# Side-chain changes in a minibinder designed against YtkD

The target was YtkD, a putative 8-oxo-dGTP diphosphatase from Clostridiaceae.

Target sequence: MKDNKIYFAVKALILHENNFLIMHKTRKEENVWELPGGRMEFGETAEETLNREVQEETGLSVTPMRILDTWNIINDKYQITGIIYLCKTKNNKVRLSEEHDKYKWVRLDISFN

Starting binder sequence: MTLFEKLAEAFRNSNVDDLRSLAEAILPALDDDDDDDDDEAFQIVLIAIRAAFLLYRANGGGFNSEMFQAFRQFRRQLSEKFEERRRRRQ

Computed backbone of the complex, before any changes:
């Protein structure tokens, strides 16, 4: 009867040296910065989703290191639940798709002893 | 010392009072600015704080449940300040 959908998504915390990547969505009404990533397509593993979305959105090849956390968007109409991967890239040259109009490598000055 | 350096130090020392003191010092400063450019900076800070926390844990940083709850409260307070700023700009 009722067909509530739960979407699964993958986000990537992509590191290059001491910086991580964020991107700004093209739709100016949203004015949103976010981590790269997107929703899983039927038939994919989580790592396949990760590689596809990151390649599509940034042009980068990444090495997944570990799962960092979950994240959720839940409202009356839909649910998106997902995971955040820690990833590394050797190449920091980003090529944006149409979905994002700006990107930034944000410096993290955190040293761990 | 940057915000990220202070966060990392509080996590390393497992000092809940330091984390709460940092939150109390930062949150009012975010309210002092009524410039639209600050919404972008505010979003970037929120994402960076979450990234710093996740990287701290991933690199073997540990903390007890009190520290975990303090960090969750800190993130919640920041998110609430962000939403308050957006509402005032209707």
């Amino acid at each position: 009867m009722k067909d509530n959908k739960i979407y699964f998504a993958v986000k990537a915390l992509i590191l290059h040296e001491n910086n991580f990547l964020i991107m700004h969505k093209t739709r100016k009404e949203e004015n949103v910065w976010e981590l790269p990533g997107g929703r899983m397509e039927f038939g994919e593993t989580a790592e396949e989703t990760l590689n596809r979305e990151v390649q599509e959105e940034t042009g980068l090849s990444v090495t997944p290191m570990r799962i960092l956390d979950t994240w959720n968007i839940i409202n009356d109409k839909y649910q998106i639940t997902g995971i955040i991967y820690l990833c590394k890239t050797k190449n920091n040259k980003v090529r944006l798709s149409e979905e994002h109009d700006k990107y930034k490598w944000v410096r993290l000055d955190i040293s761990f002893n | 010392m940057t915000l990220f350096e202070k966060l990392a130090e509080a996590f390393r020392n497992s000092n809940v009072d330091d984390l709460r003191s940092l939150a109390e010092a930062i949150l009012p400063a975010l309210d002092d600015d009524d410039d639209d450019d600050d919404d972008e900076a505010f979003q970037i800070v929120l994402i960076a704080i979450r990234a710093a926390f996740l990287l701290y844990r991933a690199n073997g940083g540990g903390f007890n449940s009190e520290m975990f709850q303090a960090f969750r409260q800190f993130r919640r307070q920041l998110s609430e300040k962000f939403e308050e700023r957006r509402r005032r700009r209707q």

All structures and binding effects described here were predicted by computation, not measured in experiments.

Variant 1. Changing A to L at position 58 made predicted binding weaker than that of the starting design, which remained the reference. In binder helix 3, A58 had rested against target R66 and hydrogen bonded to it through its own backbone. The leucine variant could not be placed reliably, suggesting that this close approach left little room for a larger side chain.

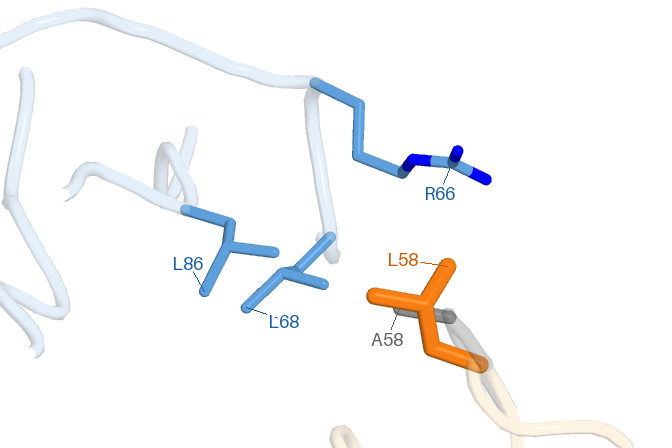
A to L at binder position 58, with the old side chain in gray, the new one in orange, and target R66, L68 and L86 in blue. Throughout, dashed lines are the polar contacts of just the one model drawn; some don't hold up in repeat predictions, and the text doesn't count them.

Variant 2. Together, F to Q at position 4, D to E at position 32 and A to T at position 48 strengthened predicted binding. F4 had lain against target I110, whereas Q4 only grazed target V106 and R107, and binder F11 now met I110. T48 kept alanine's contact with target F20, perhaps filling that space better, while position 32 had no lasting target contact in either form. No change could be credited alone, and all three entered the new reference.

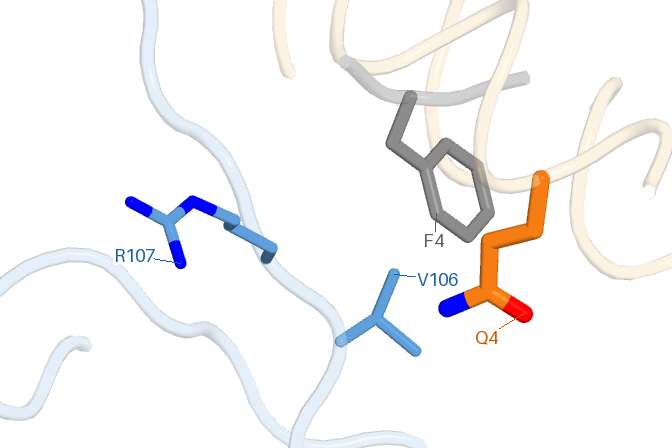
F to Q at binder position 4 near target V106 and R107, with the old binder overlaid on the new pose.

Variant 3. With Q to E at position 43, predicted binding was much weaker. Q43, in helix 3, had touched target V32 and W33 and hydrogen bonded to the backbone of N31 and W33 in the same loop. The variant had no dependable pose. Glutamine can donate hydrogen bonds to backbone carbonyls and charged glutamate cannot, which probably accounted for the loss.

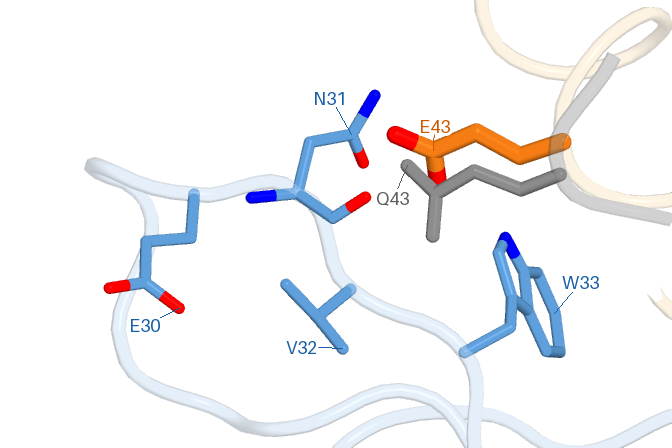
Q to E at binder position 43, beside target E30, N31, V32 and W33.

Variant 4. A change of A to K at position 58 weakened predicted binding. Alanine's packing and backbone hydrogen bond with target R66 gave way to an uncertain placement. Lysine may have repelled the arginine, but neutral leucine had also been unfavorable, so size was the simpler explanation for both.

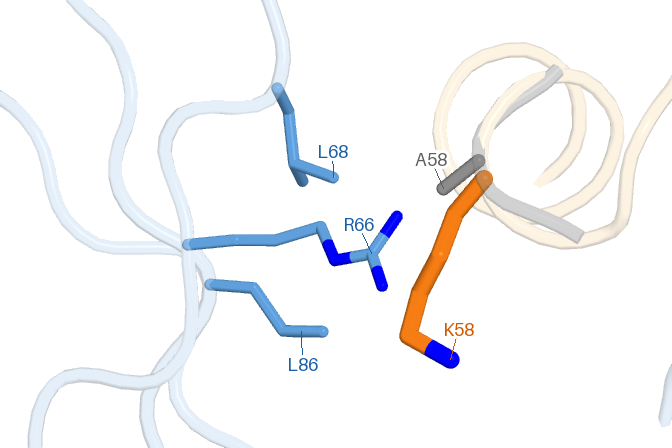
A to K at binder position 58, with target R66, L68 and L86.

Variant 5. Pairing A to V at position 51 with A to I at position 52 gave much stronger predicted binding. In helix 3, V51 kept alanine's contacts with target L13 and F20, though not L108, and I52 reached target F112 as well as I110. The larger side chains probably filled this hydrophobic surface better, although their contributions were not separated. Elsewhere, binder F11 left I110, while binder E40 lost its hydrogen bond to target W33 and moved its salt bridge from target K102 to K104. This variant became the reference.

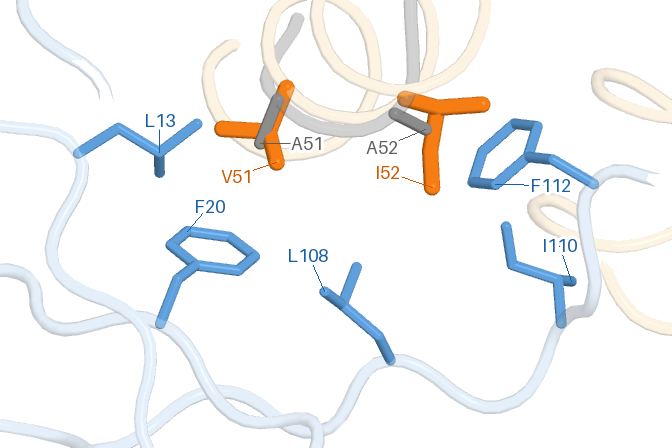
A to V at binder position 51 and A to I at 52, with target L13, F20, L108, I110 and F112.

Variant 6. After Q to R at position 4 and I to R at position 52, predicted binding was far weaker. In the reference, Q4 of helix 1 lay against target D109 and I110 and hydrogen bonded to the backbone of R107 and D109; R4 held no stable contact. R52 still met target I110 but lost F112. Either the lost hydrogen bonds or a charge on the hydrophobic patch could have been responsible.

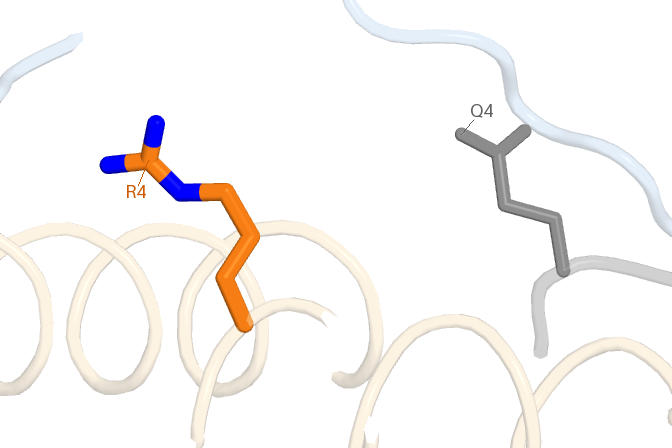
Q to R at binder position 4, with the old binder overlaid on the new pose and no target residue near enough to draw.

Variant 7. The change of R to L at position 12 led to weaker predicted binding. R12, in helix 1, had hydrogen bonded to the backbone of target S111, whereas leucine leaned on target F112. The new hydrophobic contact brought no net benefit, possibly because this site suited a polar side chain.

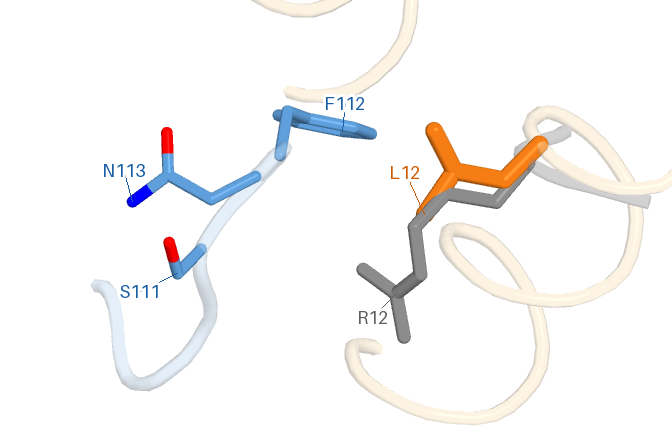
R to L at binder position 12, near target S111, F112 and N113.

Variant 8. When I to Y at position 47 accompanied V to L at position 51, predicted binding became much weaker. I47 had nestled against target F20, I22 and W33, and V51 against target L13 and F20. No trustworthy pose emerged for the variant. Both replacements were larger, so either or both may have crowded the contact face of helix 3.

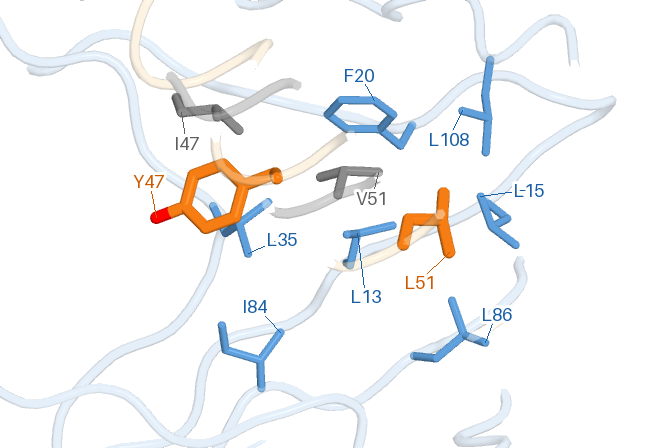
I to Y at binder position 47 and V to L at 51, among target residues including L13, L15, F20 and L35.

Variant 9. Changing F to I at position 82 strengthened predicted binding and set a new reference. Neither side chain at this helix 4 position made steady contact with the target. Binder R86 gained a hydrogen bond to the backbone of target E29, while binder E40 lost its salt bridge with target K104. Helix 4 may have settled differently, but the contacts gave no direct explanation.

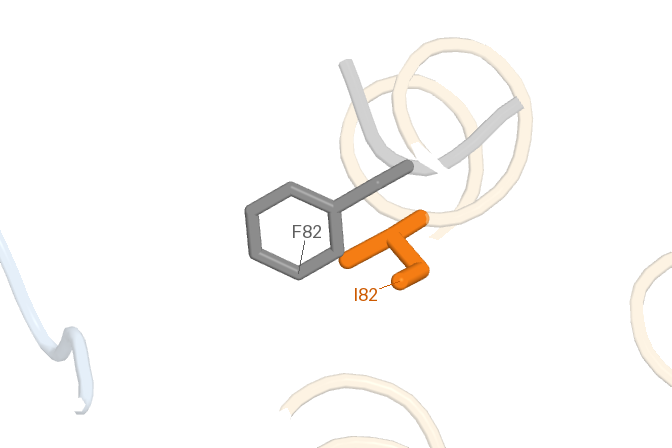
F to I at binder position 82, with no target residue close enough to show.

Variant 10. With I to F at position 47, predicted binding was far weaker. Phenylalanine kept isoleucine's contacts with target I22 and W33 and added E34 and L35. However, binder I44 lost target I22, binder L55 lost target L108, and binder R50 lost its hydrogen bond to the backbone of target T70. The ring appeared to reach farther at the expense of its neighbors' fit, consistent with the earlier variant carrying tyrosine here.

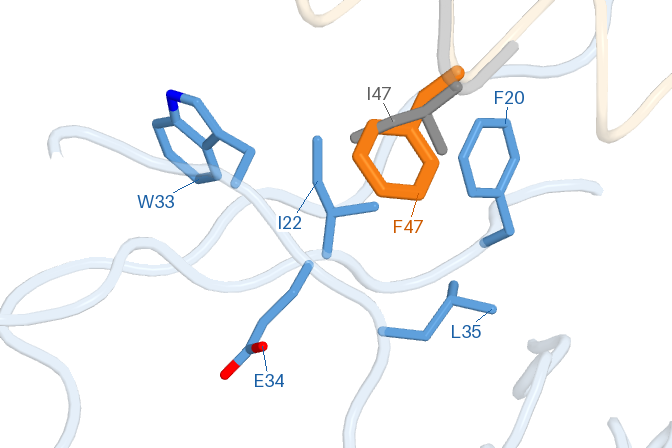
I to F at binder position 47, with target F20, I22, W33, E34 and L35.

Variant 11. Combining E to A at position 40, F to W at position 53 and Y to M at position 56 greatly weakened predicted binding. Along helix 3, E40 had rested on target W33 and Y56 on target F112, while F53 only brushed target D69. The variant's placement was uncertain. Lost packing against the aromatic residues was a plausible cause, but the bulk of the new tryptophan could not be excluded.

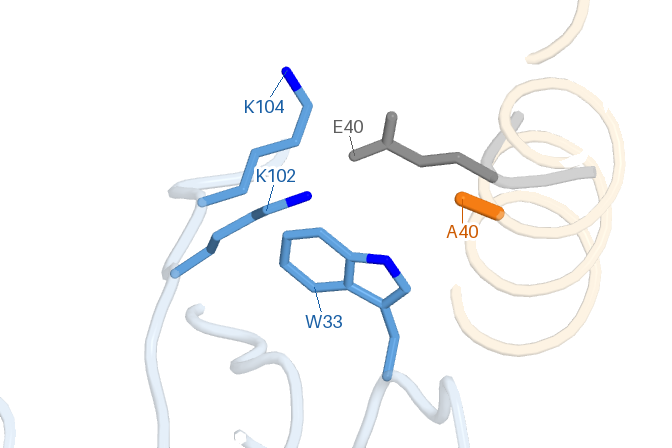
E to A at binder position 40, near target W33, K102 and K104.

Variant 12. A change of R to Q at position 12 left predicted binding about the same, and the reference kept arginine. The hydrogen bond to the backbone of target S111 disappeared, and glutamine formed no lasting contact in its place. That bond therefore seemed dispensable, and the earlier penalty at this position more likely came from introducing leucine than from removing arginine.

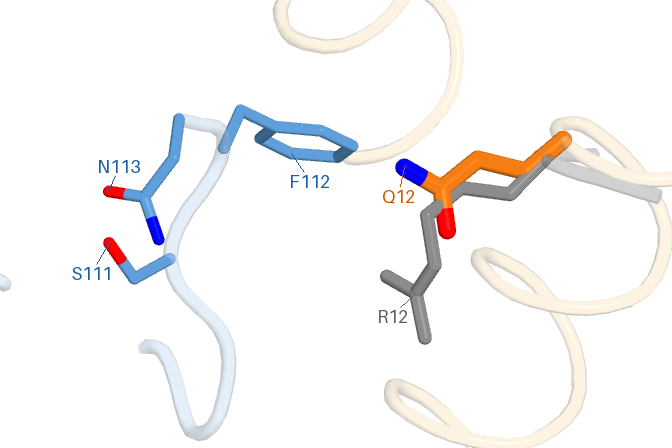
R to Q at binder position 12, near target S111, F112 and N113.

Variant 13. For A to L at position 8 together with Y to R at position 56, predicted binding was weaker. A8 had only skimmed target I110 and F112, whereas L8 pressed against I110, and R56 retained tyrosine's contact with F112. Binder Q4 lost its packing with target D109 and its hydrogen bond to that residue's backbone. Leucine may have nudged helix 1, or arginine may have suited F112 poorly; the pair did not distinguish these possibilities.

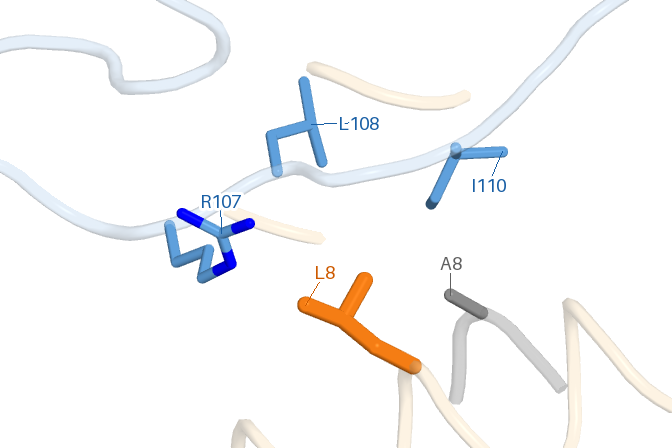
A to L at binder position 8 near target R107, L108 and I110, with the old binder overlaid on the new pose.

Variant 14. Changing V to M at position 51 and L to I at position 55 made predicted binding much weaker. M51 added target L35 to valine's contacts with L13 and F20. L55 had spanned target L13, L108 and F112, but I55 reached only L13. The pose shifted, binder I44 left target K104, and binder R86 lost its hydrogen bonds to the backbone of target E29 and E30. Since both changes preserved hydrophobicity, shape at one or both sites probably mattered.

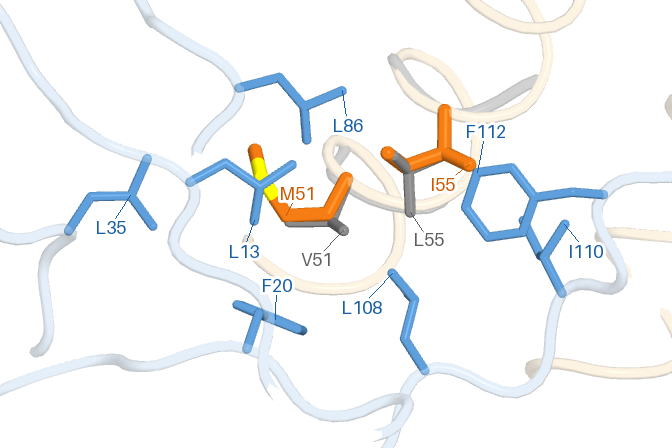
V to M at binder position 51 and L to I at 55, among target residues including L13, F20, L35, L108 and F112.

Variant 15. The combination of E to Q at position 5 and D to E at position 36 gave stronger predicted binding, and both changes joined the reference. E5 had made only glancing contact with target D109 and I110, whereas Q5 hydrogen bonded to the D109 backbone. Position 36 had no steady target contact before or after, and binder R86 lost its bond to target E29. Replacing a negative charge near D109 with a hydrogen bond donor plausibly helped, although that change was not tested alone.

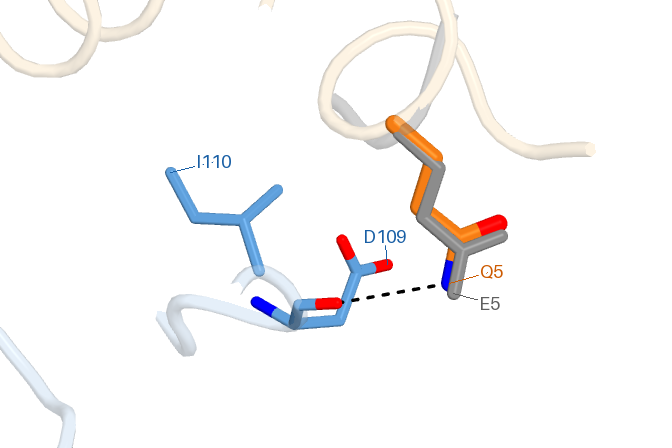
E to Q at binder position 5, beside target D109 and I110.

Variant 16. After L to M at position 78, predicted binding was much weaker. L78, in helix 4, had no persistent contact with the target, yet the methionine variant could not be positioned with confidence. Interface contacts did not explain this result, though leucine may have supported the binder's own fold.

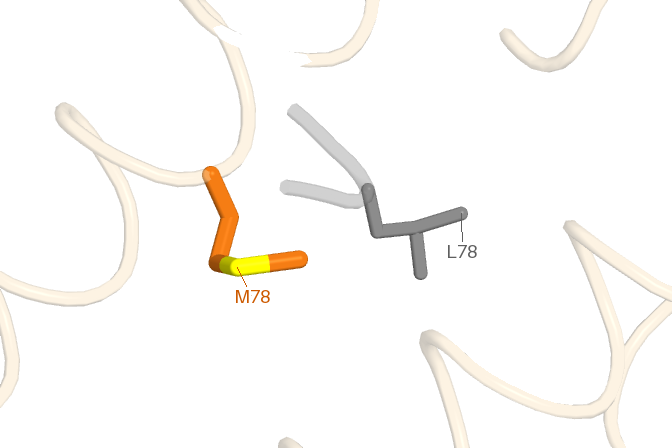
L to M at binder position 78, with the variant overlaid on the earlier design's pose and no target residue near enough to draw.

Variant 17. Together, V to L at position 51, F to Q at position 53 and L to E at position 54 sharply weakened predicted binding. V51 had contacted target L13 and F20, F53 had grazed target D69, and L54 had sat against target L68, D69 and I84. No reliable pose was found. Glutamate beside D69 and hydrophobic residues was a likely liability, as was a larger residue at 51, but none of the changes was isolated.

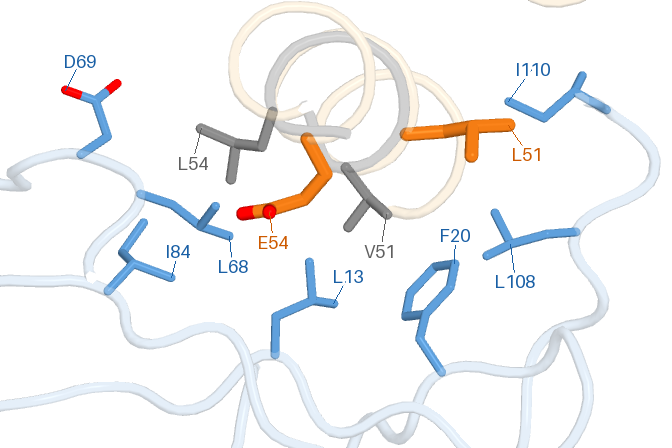
V to L at binder position 51 and L to E at 54, overlaid on the earlier design's pose, with target residues including L13, F20, L68, D69 and I84.

The best design was variant 15, with much stronger predicted binding than the starting binder. It carried F to Q at position 4, E to Q at 5, D to E at 32 and 36, A to T at 48, A to V at 51, A to I at 52 and F to I at 82.

Final binder sequence: MTLQQKLAEAFRNSNVDDLRSLAEAILPALDEDDDEDDDEAFQIVLITIRVIFLLYRANGGGFNSEMFQAFRQFRRQLSEKIEERRRRRQ

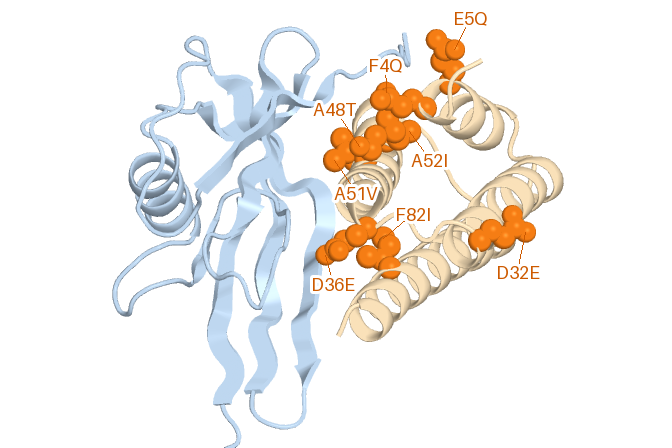
The final complex, with the target in pale blue, the binder in pale orange and side chains that differ from the start as orange spheres.

The predictions favored an interface carried by helix 3, with medium-sized, mostly aliphatic side chains fitted to the target's hydrophobic strands and adjoining loops. Binder I44 and I47 covered target I22, T48 and V51 met target F20, and I52 met target I110. Binder L54 lay on target L68 and I84, while L55 spanned target L13, L108 and F112. At the ends, binder E40 rested on target W33, and Y56 and N59 on target F112.

Around this core, the favored design placed polar groups against the target's backbone: Q43 at target W33, neutral Q4 and Q5 at target D109, R86 at target E30 and N31, and R50 at target T70, with a salt bridge to D69. Position 12 tolerated arginine or glutamine better than leucine, and away from the interface isoleucine was preferred at 82 and leucine at 78.

The predictions argued against an aromatic ring at binder position 47, a negative charge at 43 and bulk at 58. Less certainly, because the changes came in combination, they also disfavored residues larger than valine at 51, isoleucine at 55 and charges at 52, 54 or 56.